Substitutions in a nanobody designed against an HPt domain

The target is an HPt domain-containing protein from Alphaproteobacteria.

Target sequence: MTDTAPAPLALLDRDHLNAMTGGDQSLAVEVIEIFRHQAEIWSRLLDPMADRSQWADAAHTLKGASLGIGALRLASICEKAERLGRGEATPSRTAAAVMLGDVKDTLGDTLEAVARAAYELASPGPKRSS

Starting nanobody, numbered sequentially rather than by an antibody scheme: EVQLLESGGGEVQPGGSLRLSCAASGFTFSDSAMSWYRQAPGKQREWVSVISSGGHTSYAESVKGRFTISRDNAKNTLYLQMSSLRAEDTAVYYCAKFAVVGGVLLAYWGQGTLVTVKP

Modelled complex:
Amino acid sequence: MTDTAPAPLALLDRDHLNAMTGGDQSLAVEVIEIFRHQAEIWSRLLDPMADRSQWADAAHTLKGASLGIGALRLASICEKAERLGRGEATPSRTAAAVMLGDVKDTLGDTLEAVARAAYELASPGPKRSS
Amino acid sequence: EVQLLESGGGEVQPGGSLRLSCAASGFTFSDSAMSWYRQAPGKQREWVSVISSGGHTSYAESVKGRFTISRDNAKNTLYLQMSSLRAEDTAVYYCAKFAVVGGVLLAYWGQGTLVTVKP
Repeated sequence: MTDTAPAPLALLDRDHLNAMTGGDQSLAVEVIEIFRHQAEIWSRLLDPMADRSQWADAAHTLKGASLGIGALRLASICEKAERLGRGEATPSRTAAAVMLGDVKDTLGDTLEAVARAAYELASPGPKRSS
Repeated sequence: EVQLLESGGGEVQPGGSLRLSCAASGFTFSDSAMSWYRQAPGKQREWVSVISSGGHTSYAESVKGRFTISRDNAKNTLYLQMSSLRAEDTAVYYCAKFAVVGGVLLAYWGQGTLVTVKP
């Protein structure tokens, strides 16, 4: 990772999670696990072949869950997917497939970041004191 | 405060049917997605079904085609119609809702209702 590249929104804002849980590692792990379950469930409805209200509802719900753990990048792309599905014009099947594919790709990246955060919270590893 | 109360559990024969209900209060039910989970003896709690605020549904593969989730927004009630019941459906069934409160993702569970499918 280079600090000089344009910075997209964070995959996981660790400061948000710490602030909202009061630094309680057990609560943070529980919030992360709730998110993983919600992501698994709602991703099933991200189907561009289904009615647009279905995947827009799923995107809306996943956006909320993402904000609740500080997954800002996923929340942002879920917002775009929801707006696409709720717009006046029905998107083409191709436009929906591209948008929902981007959501699923970002979800995958987010789940990797979430898994890393959970591992670090459960591990008593070095705190850079050495 | 969010309250969820399941009912309708009981004993049934294999192949039988049951209808579970979940009475909800303390939130705007019509704006909320709702879920059913279950926990069999000695196993982890597992997701069964979800219904979005707009009425769109999804099911775990193990219950697809046999269970139907529905909601009555006028009565603030979630339902699970179970049919073609099997021994492996024996579990405590929980109604669940998830929300962001104070910037934190939270889970709310009912107390559960027991379903026993006797061979």

All structures and outcomes here are computed predictions, and none has been tested by experiment.

What happens when V50L lengthens a hydrophobic side chain in the binder's CDR2?

Result: The variant scores far below the starting design, which remains the running best. V50 rests against target I41 and W42, whereas with leucine the binder cannot be placed reliably. The likely inference is that this space has no room for an extra carbon.

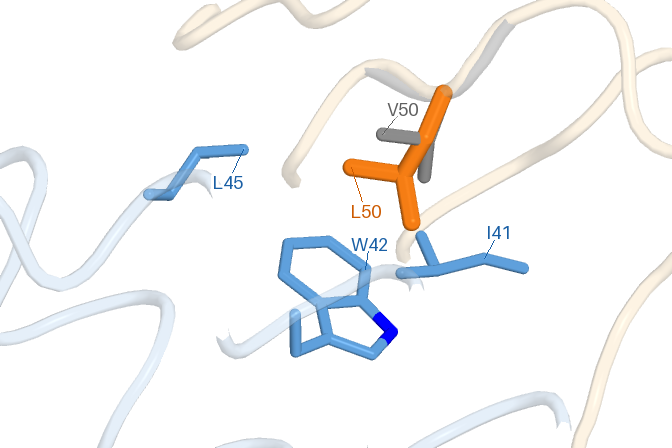
V50L laid onto the earlier design's pose, with the old side chain gray, the new one orange, and target I41, W42 and L45 blue. Dashes in these pictures mark polar contacts in a single prediction; the text goes by what most predictions agree on, which may be fewer bonds.

How does the same exchange fare in the binder's CDR3, as V104L?

Result: Predicted affinity is much higher, and this variant becomes the running best. Valine touches target M20 and V31; leucine keeps both and also reaches T21. Its greater length probably fills this largely hydrophobic patch more completely.

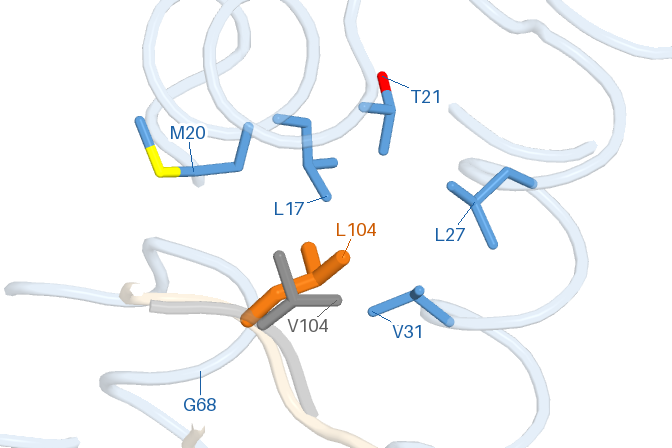
V104L among target L17, M20, T21, L27 and V31.

What about leucine in place of a CDR2 histidine, H56L?

Result: The substitution is predicted to be very damaging and is dropped. H56 lies against target S53 and Q54, hydrogen bonding to the former and to the backbone of the latter. Leucine touches target L45 and Q54, but its side chain can form neither bond. Nearby, binder S52 loses its packing against target D57, and binder G54 its backbone hydrogen bond to it, suggesting that histidine helps position the loop.

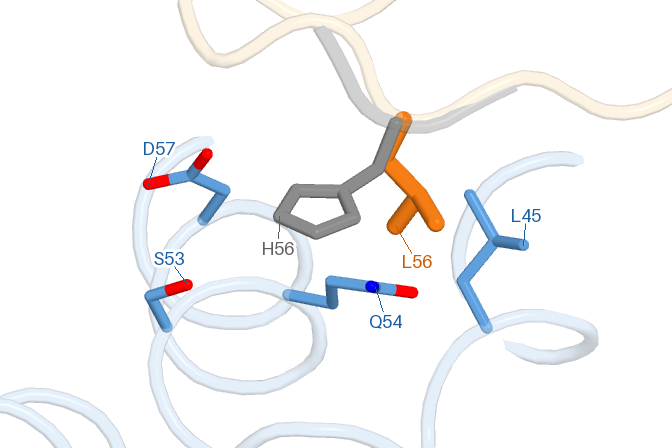
H56L beside target L45, S53, Q54 and D57.

How much do two small substitutions matter, S52T/A99S in CDR2 and CDR3?

Result: The pair scores far below the running best, and neither is kept. Like serine, T52 contacts target W42 and D57 and hydrogen bonds to D57. Binder position 99 has no consistent target contact before or after. These contacts do not explain the loss, and either substitution could be responsible.

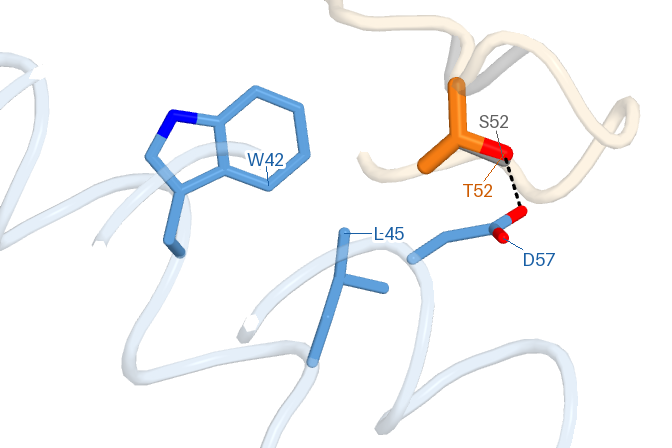
S52T near target W42, L45 and D57.

What follows from adding two charges with Y59D/L106R, one in the framework and one in CDR3?

Result: This variant scores above the running best, and both substitutions are carried forward. The backbone hydrogen bond from binder Y59 to target R44 gives way to a glancing contact, while neither leucine nor arginine at 106 engages the target consistently in this comparison. The contacts leave the gain unexplained, and neither substitution can take the credit alone.

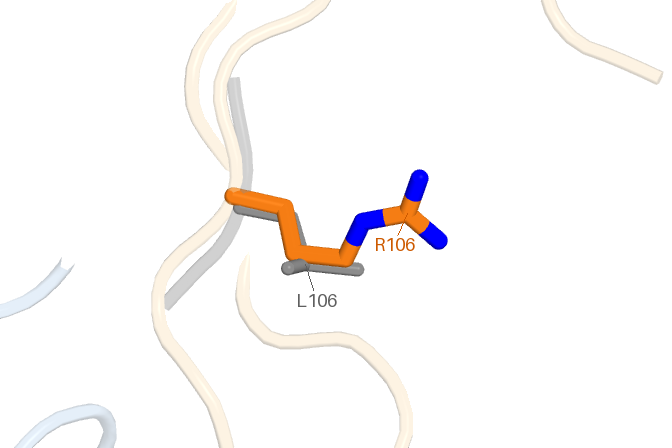
L106R, with no target residue close enough to be drawn.

What does F98V do by trading a CDR3 aromatic ring for a small branched side chain?

Result: It is predicted to be tolerated, with about the same affinity, and the running best keeps F98. Both residues sit against target I34 and Q38, so the ring appears unnecessary for those contacts.

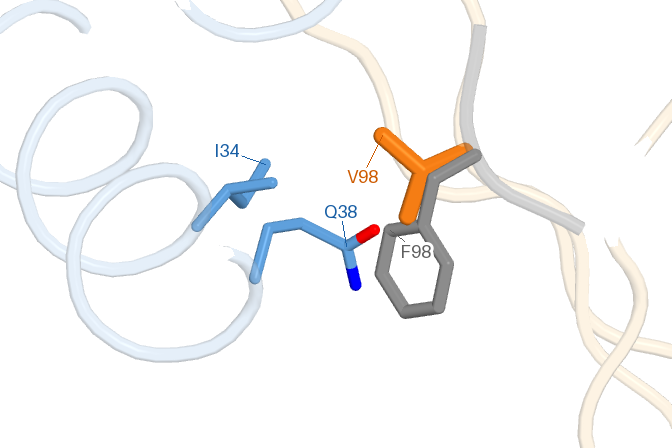
F98V next to target I34 and Q38.

How does CDR2 respond to proline in place of glycine, G54P?

Result: Predicted affinity is much lower, so glycine stays. The backbone of binder G54 hydrogen bonds to target D57, and the proline variant has no dependable binding arrangement. Proline lacks an amide hydrogen and restricts backbone shape, either of which could disrupt this contact.

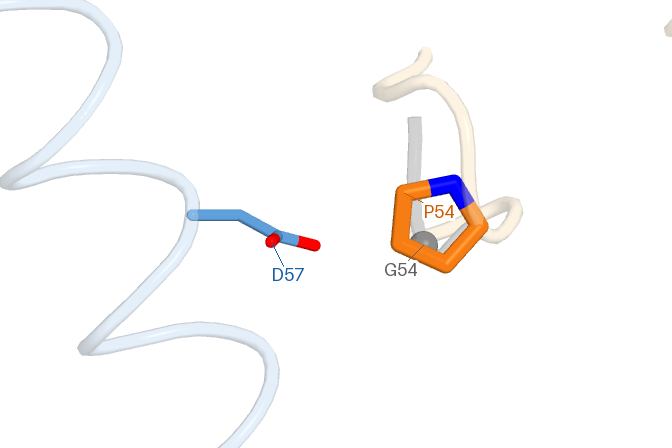
G54P beside target D57.

What if L104V returns the starting residue to CDR3, now that D59 and R106 are present?

Result: The reversal scores far below the running best, which retains leucine. In this background L104 contacts target M20, T21, L27 and V31, while valine reaches only M20. That agrees with the earlier comparison and supports the idea that reach matters here.

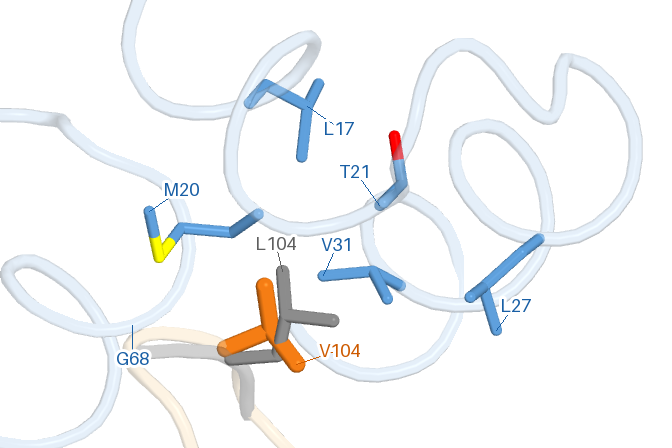
L104V among target L17, M20, T21, L27 and V31.

What comes of A33L/G54P, which combines a larger CDR1 residue with the CDR2 proline?

Result: The combination is predicted to be severely damaging and is set aside. In the running best, A33 nestles against target W42 and G54 bonds to target D57; the variant yields no trustworthy model of the complex. Because G54P alone has this effect, the pair says little about leucine at 33.

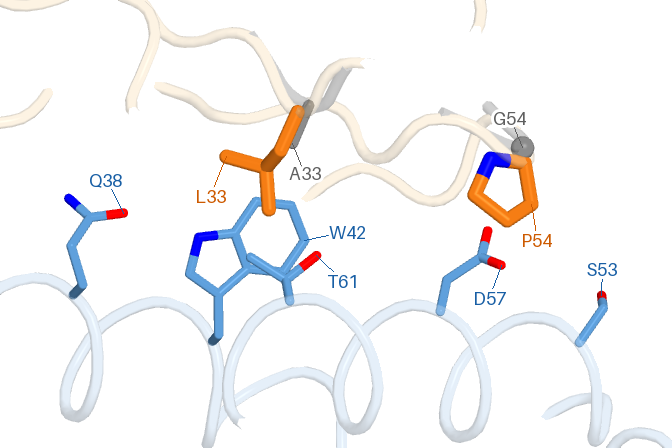
A33L/G54P laid onto the earlier design's pose, with target Q38, W42, S53, D57 and T61.

Where does L104N rank, with a polar CDR3 side chain of roughly leucine's shape?

Result: It scores far below the running best, and L104 stays. Leucine's contacts with target M20, T21, L27 and V31 give way to an uncertain placement of the whole binder. Shape alone seems insufficient, probably because burying an amide on this mostly nonpolar surface costs it hydrogen bonds to water.

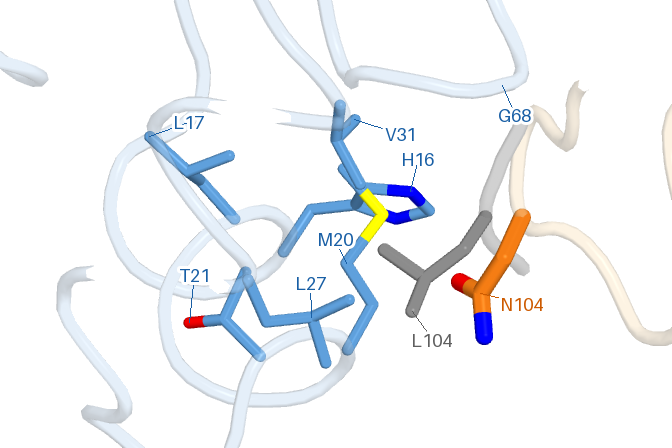
L104N with target H16, M20, T21, L27 and V31.

What happens when adjacent CDR3 residues change together in G103M/L104I?

Result: The variant's predicted affinity is much lower, and it is not adopted. M103 preserves glycine's backbone hydrogen bond to target H16 and adds packing against H16 and M20. I104 holds on to target M20 and V31 but loses T21 and L27. Isoleucine branches near the backbone, as valine does, and may fit poorly for that reason, though the methionine could also contribute.

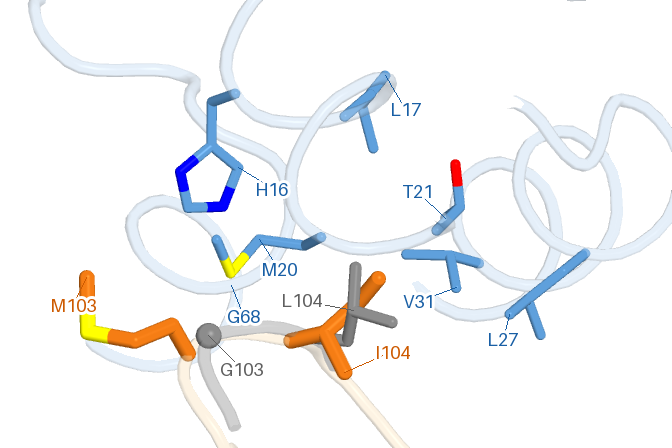
G103M/L104I with target H16, M20, T21, L27 and V31.

What is the effect of an aromatic ring at the binder's own position 53, through S53F in CDR2?

Result: S53F is predicted to be advantageous and joins the running best. Serine only grazes target D57, whereas phenylalanine lies against both D57 and H60. Covering more of this helix plausibly accounts for the gain.

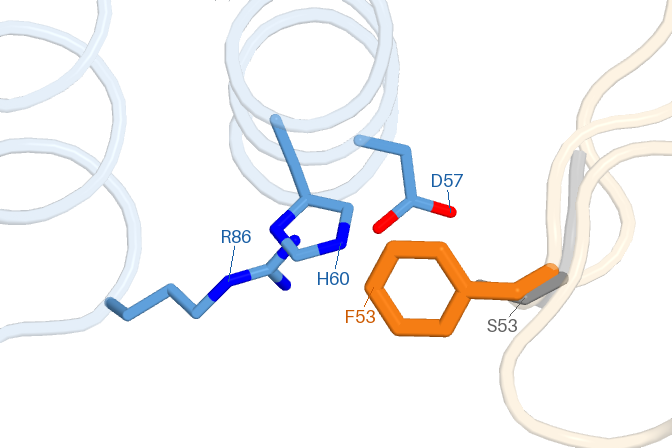
Binder S53F near target D57, H60 and R86.

And if F53D puts a negative charge there?

Result: Predicted affinity is about unchanged, and F53 remains. The ring's packing against target D57 and H60 is replaced by a carboxylate close to the similarly charged D57. Lost packing and repulsion would ordinarily carry a cost, so the contacts do not account for this outcome, and they cast doubt on packing as the whole reason for phenylalanine's gain.

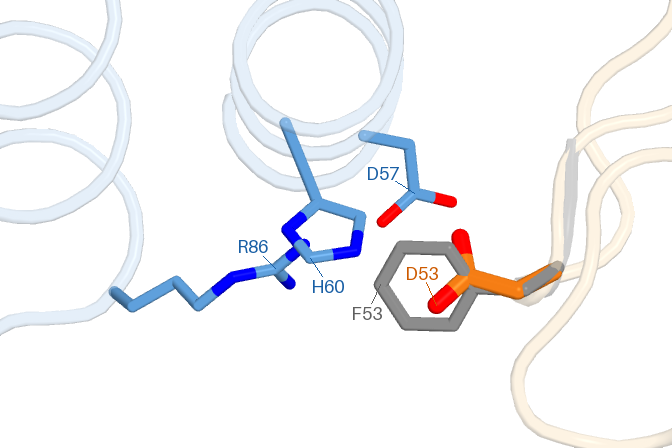
Binder F53D near target D57, H60 and R86.

How does a smaller, more polar ring compare, in F53H?

Result: The variant scores about level with the running best and does not replace it. Histidine contacts target D57 and H60, just as phenylalanine does. With aspartate also tolerated, this binder position seems to accept quite different chemistries.

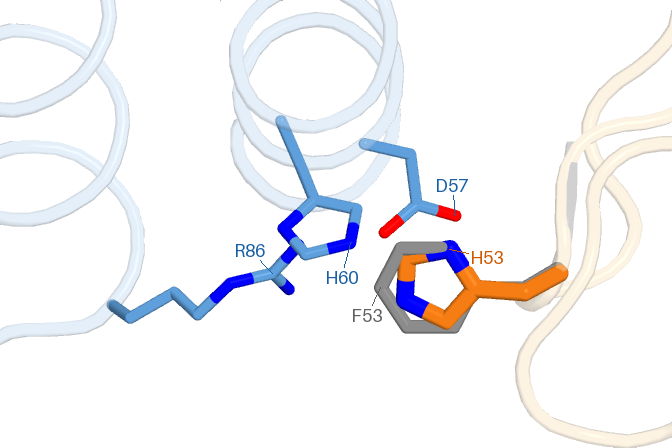
Binder F53H near target D57, H60 and R86.

What should we expect from H56Y/R106L, which enlarges a CDR2 ring and restores a CDR3 leucine?

Result: Together they are predicted to be tolerated, without a gain, and neither is carried forward. Y56 still lies against target S53 and Q54, but exchanges histidine's hydrogen bonds for packing and a hydrogen bond with target D51. In the running best, R106 now forms a salt bridge with target E30; leucine gives that up and merely brushes target L27, V31 and I34. This pair alone cannot distinguish two neutral substitutions from effects that cancel.

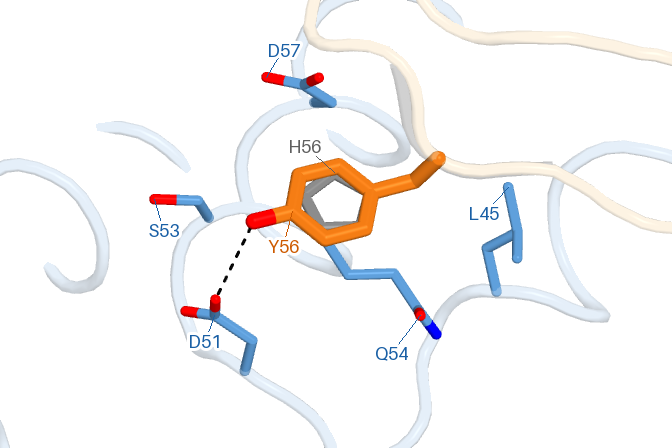
H56Y, from the paired variant, beside target D51, S53, Q54 and D57.

How does CDR2 fare with tyrosine and leucine side by side, G55Y/H56L?

Result: This variant scores far below the running best and is discarded. G55 makes only marginal contact with target D57, and Y55 finds no stable partner. L56 touches target Q54 and D57 but lacks histidine's hydrogen bonds. Binder S52 and G54 also lose their hydrogen bonds to D57, and S52 its packing there. The resemblance to H56L alone suggests that leucine is enough to cause the loss, leaving tyrosine's effect unknown.

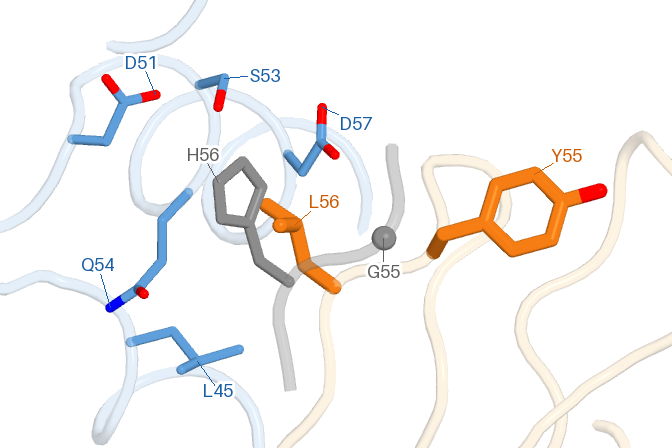
G55Y/H56L beside target L45, D51, S53, Q54 and D57.

What about S52N/G102P, a longer polar residue in CDR2 with a proline in CDR3?

Result: Predicted affinity is far lower, and the running best stands. N52 still touches target W42, but replaces serine's interactions with target D57 by hydrogen bonds to the D57 backbone and to target T61. Binder position 102 only skims target M20 either way. Elsewhere, binder L105 gains contact with target I69, but the binder loses the bond from G54 to D57, the bond from H56 to the Q54 backbone, and the contact of L104 with L27. Both loops appear to shift, and the cause cannot be assigned to one substitution.

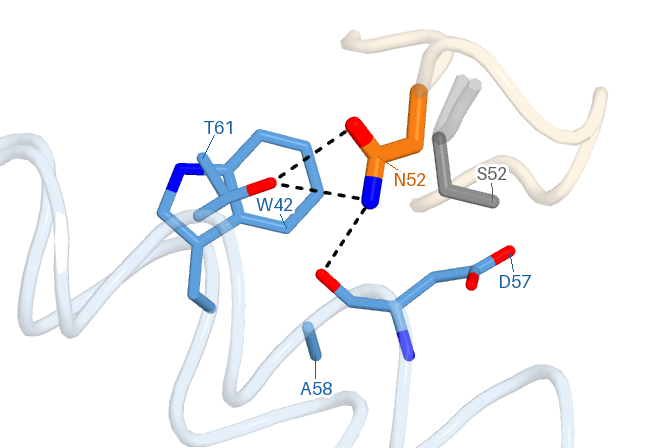
S52N with target W42, D57, A58 and T61.

What does H56Y do by itself, with binder R106 left in place?

Result: It scores about the same as the running best, which keeps histidine. Tyrosine again contacts target D51, S53 and Q54, and its hydrogen bond to D51 apparently compensates for those histidine makes to S53 and the Q54 backbone. Since the outcome is similar with or without R106L, the salt bridge to target E30 seems to add little.

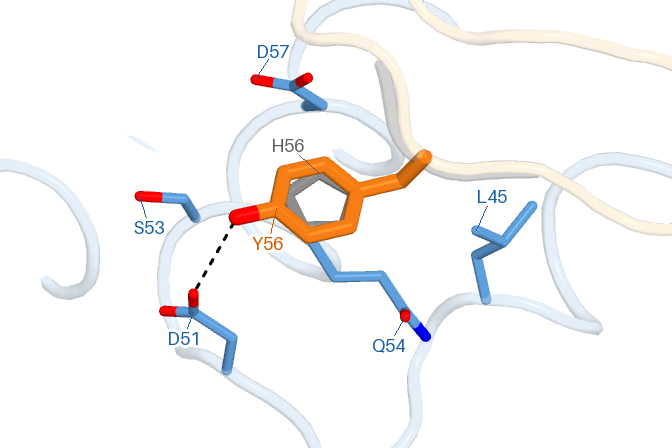
H56Y beside target L45, D51, S53, Q54 and D57.

The best design overall carries S53F/Y59D/V104L/L106R. It scores far above the starting design, and its interface is predicted with confidence.

Its sequence is: EVQLLESGGGEVQPGGSLRLSCAASGFTFSDSAMSWYRQAPGKQREWVSVISFGGHTSDAESVKGRFTISRDNAKNTLYLQMSSLRAEDTAVYYCAKFAVVGGLLRAYWGQGTLVTVKP

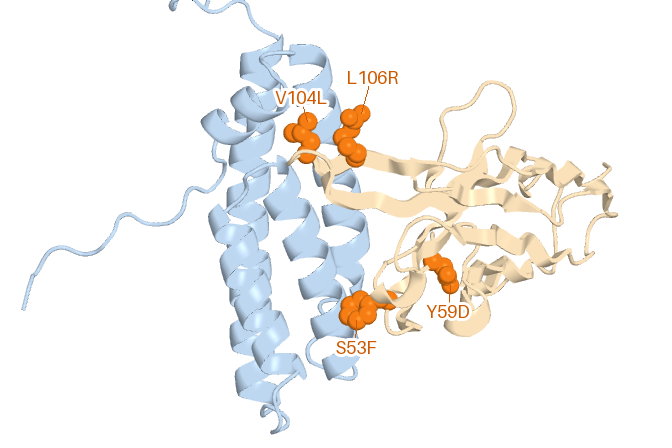
The whole final complex, with the target pale blue, the binder pale orange, and the side chains of S53F/Y59D/V104L/L106R as orange spheres.

What, then, does this target want from a binder? In CDR3, the predictions favor leucine at 104, reaching across target M20, T21, L27 and V31. Valine and asparagine score far lower there, as does isoleucine when paired with G103M. Binder L105 contacts target I34, F35, A65 and G68 and makes a backbone hydrogen bond to G68, although no variant tests it. At binder position 98, either phenylalanine or valine serves against target I34 and Q38.

In CDR2, the predictions favor a compact valine at 50 against target I41 and W42, with serine at 52 and glycine at 54 hydrogen bonding to target D57. Binder position 56 suits a ring that can form hydrogen bonds, either histidine or tyrosine. At binder position 53, phenylalanine scores above serine, and histidine and aspartate do about as well as phenylalanine. Outside this loop, Y59D/L106R is favored as a pair, for reasons the contacts leave open.

The predictions argue against lengthening binder V50 to leucine, placing proline at 54 or leucine at 56, and making 104 shorter or polar. They also advise caution at binder position 52, where both paired variants score far below the running best.